Side-chain replacements in a minibinder against ThiS

A lone loop histidine stands out at the binding site on ThiS, a thiamine biosynthesis protein from Bacteroidales and the target of this 82-residue minibinder. All structures and binding changes here come from computation on predicted interfaces, not from measurement.

Target sequence: MKVFLNHQEICVGSRVTLRDLLAGRSMTGDGTSVAVNNRIVDKEEWRETFLANGDKVTVIKSVGIK

Starting binder: HIERSVERYRLDPNAELALDVERDGDTYIFKGRVEYVPKGSPYSPGNYLDLNFEFEVAREEDADLVVRMFKKLFEKEKAKLQ

This is the structural model for those sequences.
């Protein structure tokens, strides 16, 4: 299936969770905020959030946190 | 041709997000910065929070979403200072 990560189309397998997507791209660290279809998804829910074909995933990562 | 602007959003009475937006064609780069100084002394180092983020390959329609996402990060970090 296809999803959009920060407006870039990527192909993923069936039954892929948000955590699986983020872990494969090293985006699971502190200071990361993620939204699926404009809905912010807390880190505790990443493993239970399954991606569907055409999902829009938006990730921001903070740098310079002190 | 690169266009730049800075937008400001009030997150709470003591904090303001300065969102630096760079546009290069259809590509937007969002860079956000928040200075948070709780009421009282600005000289309390443990009460200063400087968050920066960078978000590449975005659309103008994402600006409101990015602000909400950054606000969520800010609230989490602010809670650690309380």
């Amino acid at each position: 299936m296809k999803v959009f990560l920060n407006h870039q189309e990527i192909c993923v397998g069936s039954r892929v969770t948000l955590r699986d997507l983020l872990a494969g791209r090293s985006m699971t660290g502190d200071g990361t905020s993620v939204a699926v279809n404009n809905r912010i998804v807390d880190k505790e829910e990443w493993r239970e959030t399954f991606l569907a074909n055409g999902d829009k995933v938006t990730v921001i990562k903070s740098v310079g946190i002190k | 041709h690169i266009e730049r602007s800075v937008e400001r959003y009030r997150l709470d009475p003591n904090a303001e997000l300065a969102l630096d937006v760079e546009r290069d064609g259809d590509t937007y780069i969002f860079k956000g910065r928040v200075e948070y100084v709780p009421k009282g002394s600005p000289y309390s180092p443990g009460n200063y929070l400087d968050l920066n983020f960078e978000f590449e390959v975005a659309r103008e329609e994402d600006a409101d979403l990015v602000v909400r996402m950054f606000k969520k990060l800010f609230e989490k970090e602010k809670a650690k200072l309380q």

The binder meets the target mainly through its fourth strand and its helix. Each candidate is made from the parent, meaning the best design so far.

The first candidate is N52M, at a strand residue whose backbone hydrogen-bonds to target V63. The model suggests it may well bind just as before. M52 keeps that bond and adds one to target G64, but backbone pairing probably makes little use of the methionine side chain.

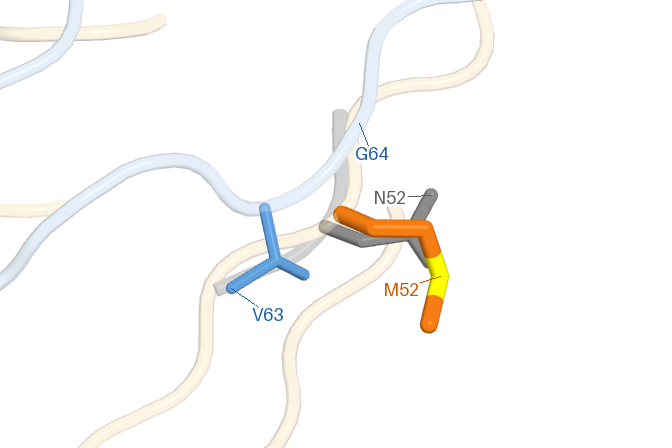
N52M beside target V63 and G64, with the old side chain gray, the new one orange and target residues blue. Throughout, dashed lines are the polar contacts of just the one model drawn; the discussion ignores those that don't recur across predictions.

In V57A/L65F, loop residue V57 grazes target H7, while helix residue L65 rests against target A35, N38 and T58. The pair is predicted to be far looser than the parent. No reliable pose emerges. The ring may crowd the leucine's site, though the two replacements cannot be separated.

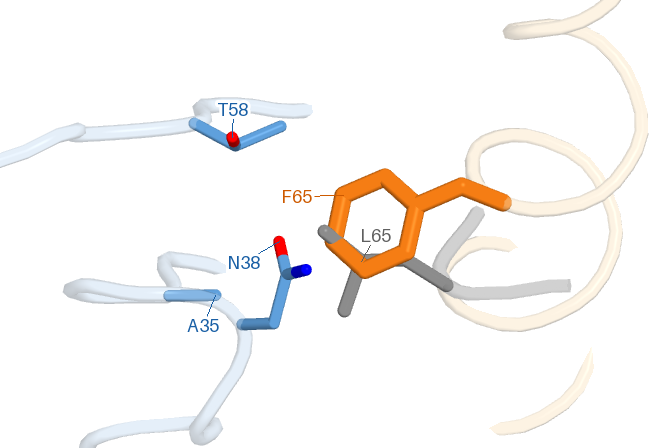
L65F with target A35, N38 and T58.

K76Y replaces a helix lysine that has no lasting target contact. It is computed to be affinity-neutral. Y76 reaches target D30 and G31, and binder L49 meets target I65, but these additions apparently count for little.

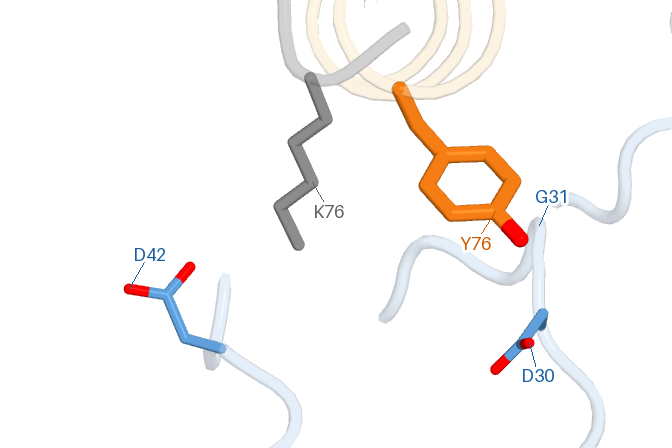
K76Y with target D30, G31 and D42.

L51E puts a charge where the strand leucine leans on target I65. The predicted hit is comparable to the parent. E51 only brushes target I65 and K66, and the pose shifts so that binder E54 takes over from N52 in pairing with target V63. Gains and losses may cancel.

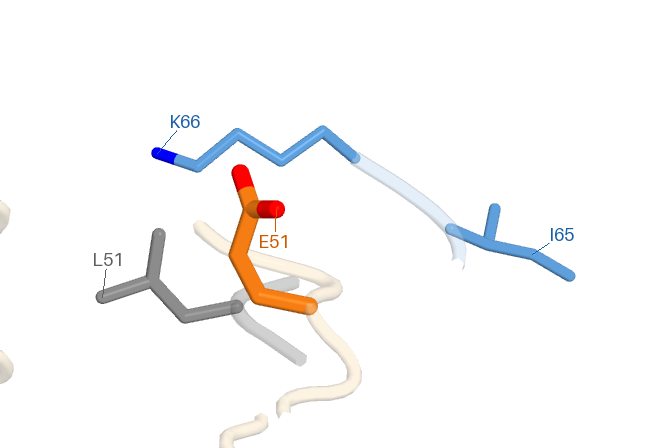
L51E with target I65 and K66, the old binder overlaid on the new pose.

L65Y/L73K changes two helix leucines, L65 against target A35, N38 and T58, and L73 against target G31, T32, S33 and I60. Binding is expected to be far looser. The complex cannot be placed with confidence. Added bulk at 65, a buried charge at 73, or both could be responsible.

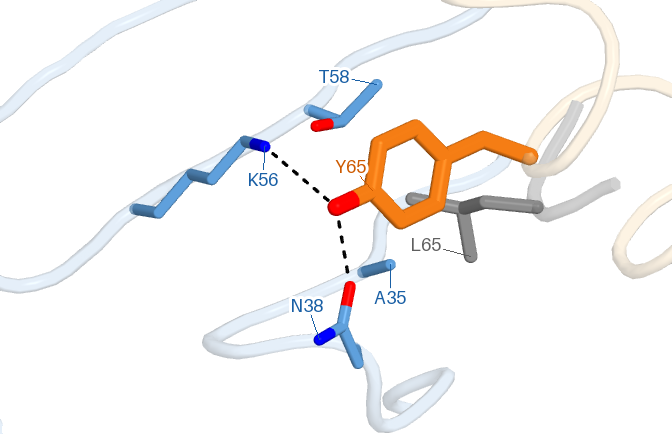
L65Y with target A35, N38, K56 and T58.

E54D shortens a strand glutamate that just reaches target K61. Modelled binding stays much as before. D54 has no consistent contact, suggesting the original touch contributes little.

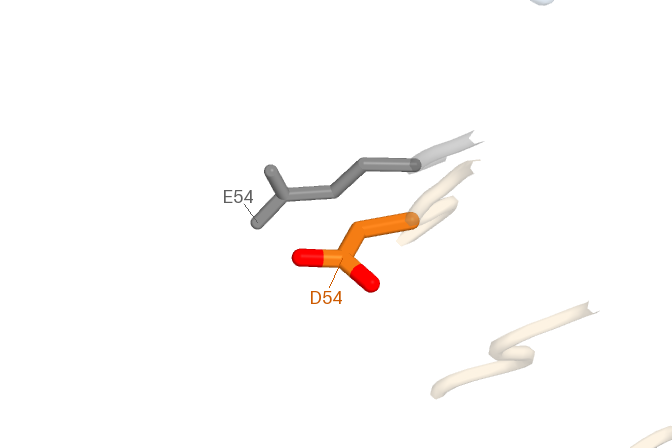
E54D on the binder.

N52S/V57N alters the strand residue paired with target V63 and the loop valine skimming target H7. The prediction is tighter binding, and this becomes the parent. S52 pairs with target V63 and G64, N57 hydrogen-bonds to the backbone of target N6, and binder D50 and E54 gain backbone bonds to target K66 and K61, respectively. The new amide bond and longer strand pairing plausibly help, but neither replacement is tested alone.

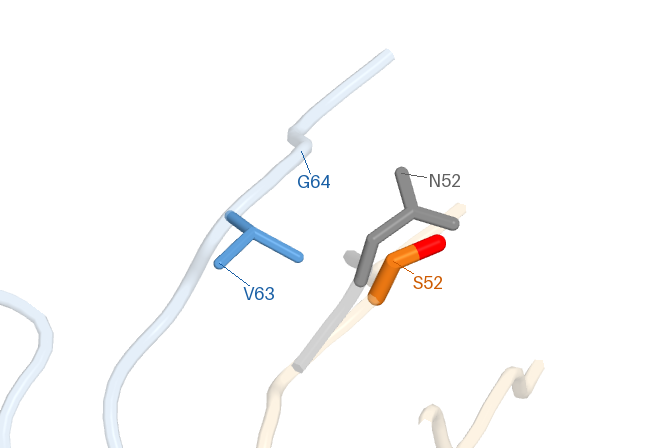
N52S with target V63 and G64.

E77K reverses the charge of a helix residue lying against target I65. It is computed to reduce affinity. K77 loses that contact, and backbone bonds from binder D50 to target K66 and binder S52 to target G64 disappear. The glutamate may help hold the target's tail in place.

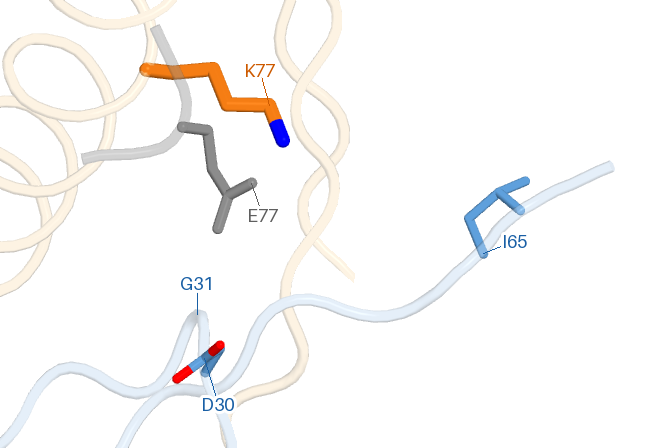
E77K with target D30, G31 and I65.

D62T replaces a helix aspartate that contacts and hydrogen-bonds to target H7 and forms a salt bridge with target K56. This is a far weaker predicted hit. T62 holds neither partner, the pose moves, and strand bonds to target V63 and K66 go. A neutral threonine cannot supply the salt bridge, which probably helps anchor the helix.

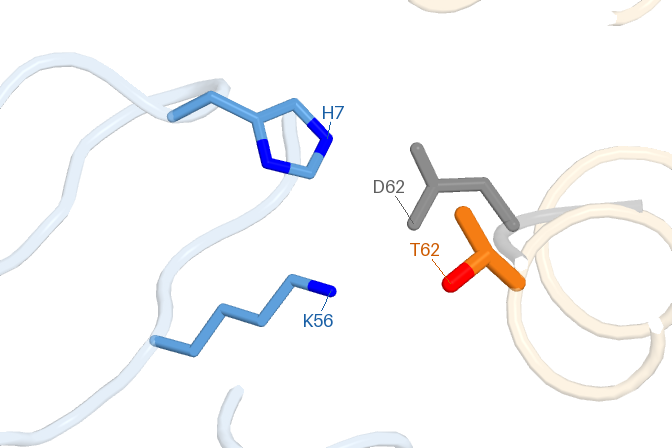
D62T with target H7 and K56.

E61V/E77D changes two helix glutamates, E61 lightly touching target H7 and E77 resting on target I65. The modelled complex binds more loosely. Both new residues keep those contacts, but the pose shifts and binder D50 displaces S52 opposite target V63. This altered strand register may be the cost, and either replacement could cause it.

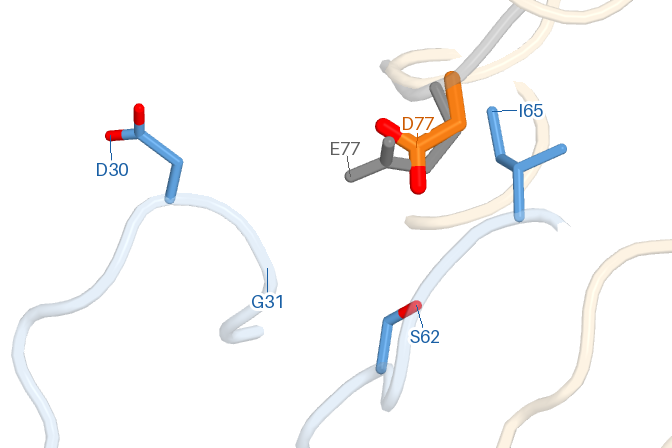
E77D with target D30, G31, S62 and I65.

F55M swaps a strand phenylalanine nestled against target N6, T58 and I60. The binder is predicted to bind more avidly, so M55 is carried forward. Methionine touches the same residues, although backbone bonds to target G64 and K61 are lost. A flexible chain may fit here more easily than a large hydrophobic ring.

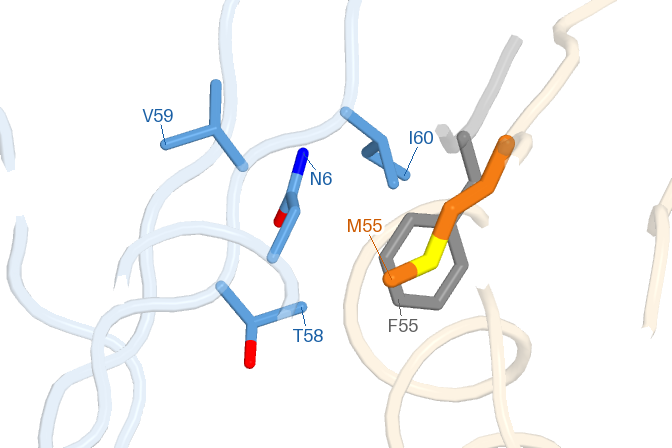
F55M with target N6, T58, V59 and I60.

L81T changes a leucine near the helix end with no persistent target partner. Its predicted binding is indistinguishable from the parent's. T81 also stays free of the target, which probably explains the tolerance.

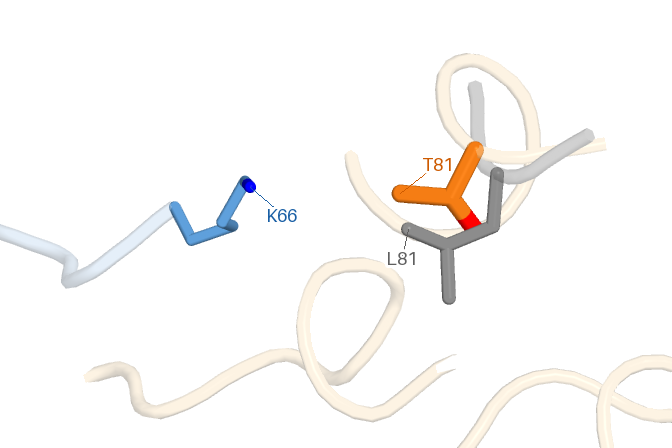
L81T with target K66.

R59P replaces a loop arginine lying against target H7. Computed affinity falls sharply. P59 still touches that histidine, but binder D62 no longer packs against it, while the strand regains a bond to target G64. Proline's constrained backbone may distort the approach to the helix.

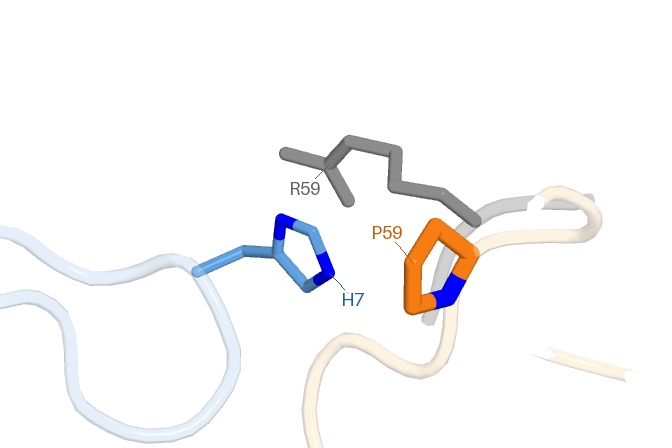
R59P with target H7.

F53L shrinks a strand side chain that sits on target I60. The model makes it a far weaker hit. L53 loses the contact and the binder repositions, giving up the S52 bond to target V63 and bringing its own L17, L19 and R23 onto the target. The ring likely helps seat the strand.

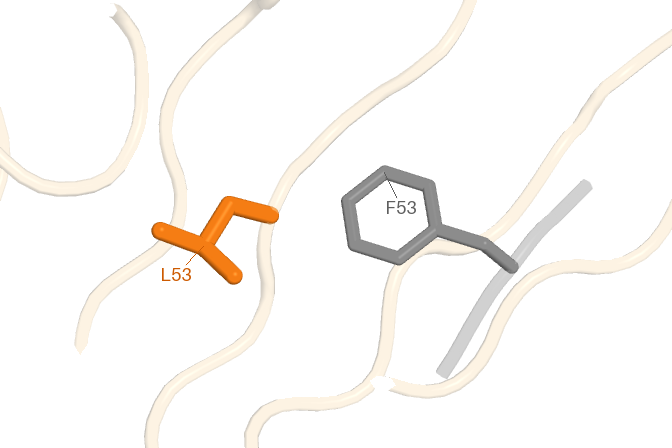
F53L, with the old binder overlaid on the new pose.

Y48K/F53L combines that replacement with one at a loop tyrosine grazing target I65 and K66. It is expected to bind more loosely than the parent. K48 brushes only target K66. L53 now retains target I60 and the strand gains bonds, but binder M69 and L73 lose some packing. Y48K seems to soften the penalty of F53L without removing it.

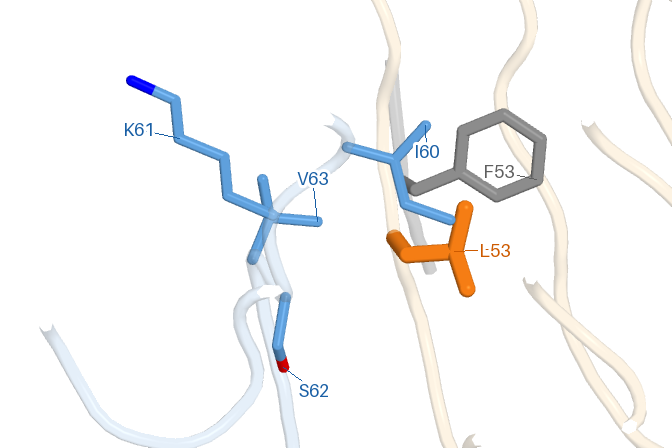
F53L with target I60, K61, S62 and V63.

M55H replaces the strand methionine against target N6, T58 and I60. The binder is predicted to bind far more avidly and becomes the parent. H55 keeps target N6 and I60 but leaves T58, with no new hydrogen bond evident, so contacts alone do not explain the gain. A compact polar ring may suit the neighboring asparagine better than phenylalanine or methionine does.

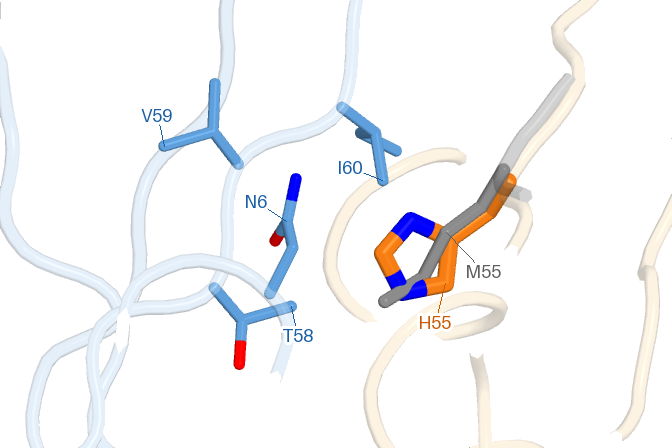
M55H with target N6, T58, V59 and I60.

A58F enlarges a loop alanine in marginal contact with target H7. Modelled binding is far looser than the parent's. F58 finds no stable partner, binder D50 switches its backbone bond from target I65 to K66, and binder F70 and L73 lose target S62 and T32, respectively. The bulk may disturb the loop and, through it, the helix.

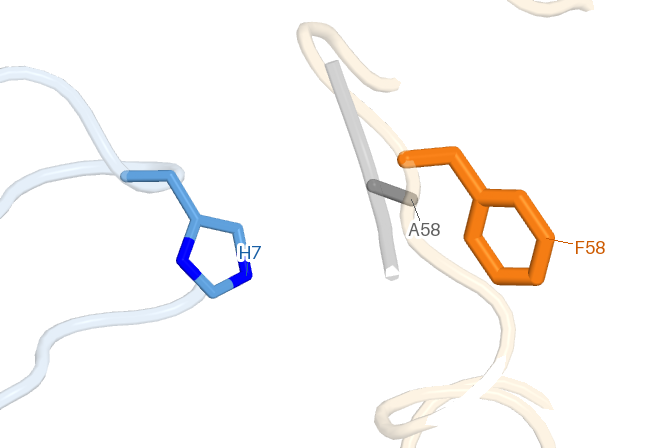
A58F with target H7.

The best design overall carries N52S/F55H/V57N relative to the start. It is predicted to bind far better than the starting binder, with a confidently modelled interface.

Final sequence: HIERSVERYRLDPNAELALDVERDGDTYIFKGRVEYVPKGSPYSPGNYLDLSFEHENAREEDADLVVRMFKKLFEKEKAKLQ

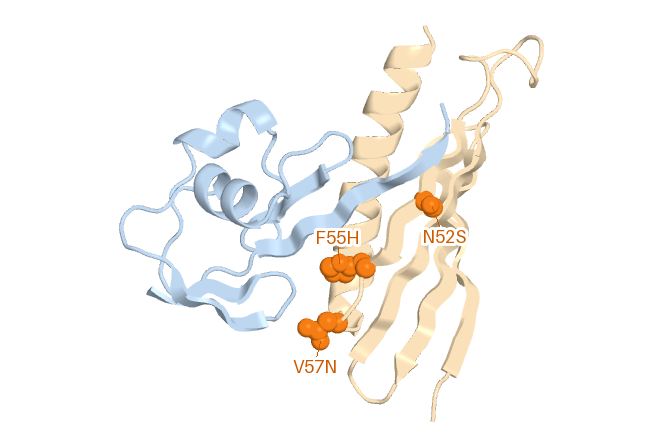
The final complex, with the target pale blue, the binder pale orange and side chains that differ from the start as orange spheres.

The predictions favor a binder strand whose backbone pairs with the target's tail, here through D50 to target I65 and S52 to target V63. Over target I60, they prefer phenylalanine to leucine at binder position 53, and histidine to methionine or phenylalanine at 55. Serine at 52 and asparagine at 57 are favored as a pair, with the amide reaching the backbone of target N6.

On the binder helix, the favored design keeps aspartate at 62 for target H7 and K56, and glutamate at 77 beside target I65. L65, M69 and L73 provide nonpolar packing, while R68 bonds to target N38 and K72 pairs with target D42, though none of these is varied alone. The predictions argue against proline at 59 or a bulky ring at 58 in the binder loop and, less certainly, against aromatics at 65 or lysine at 73. Extra contacts alone are no guarantee of better predicted binding.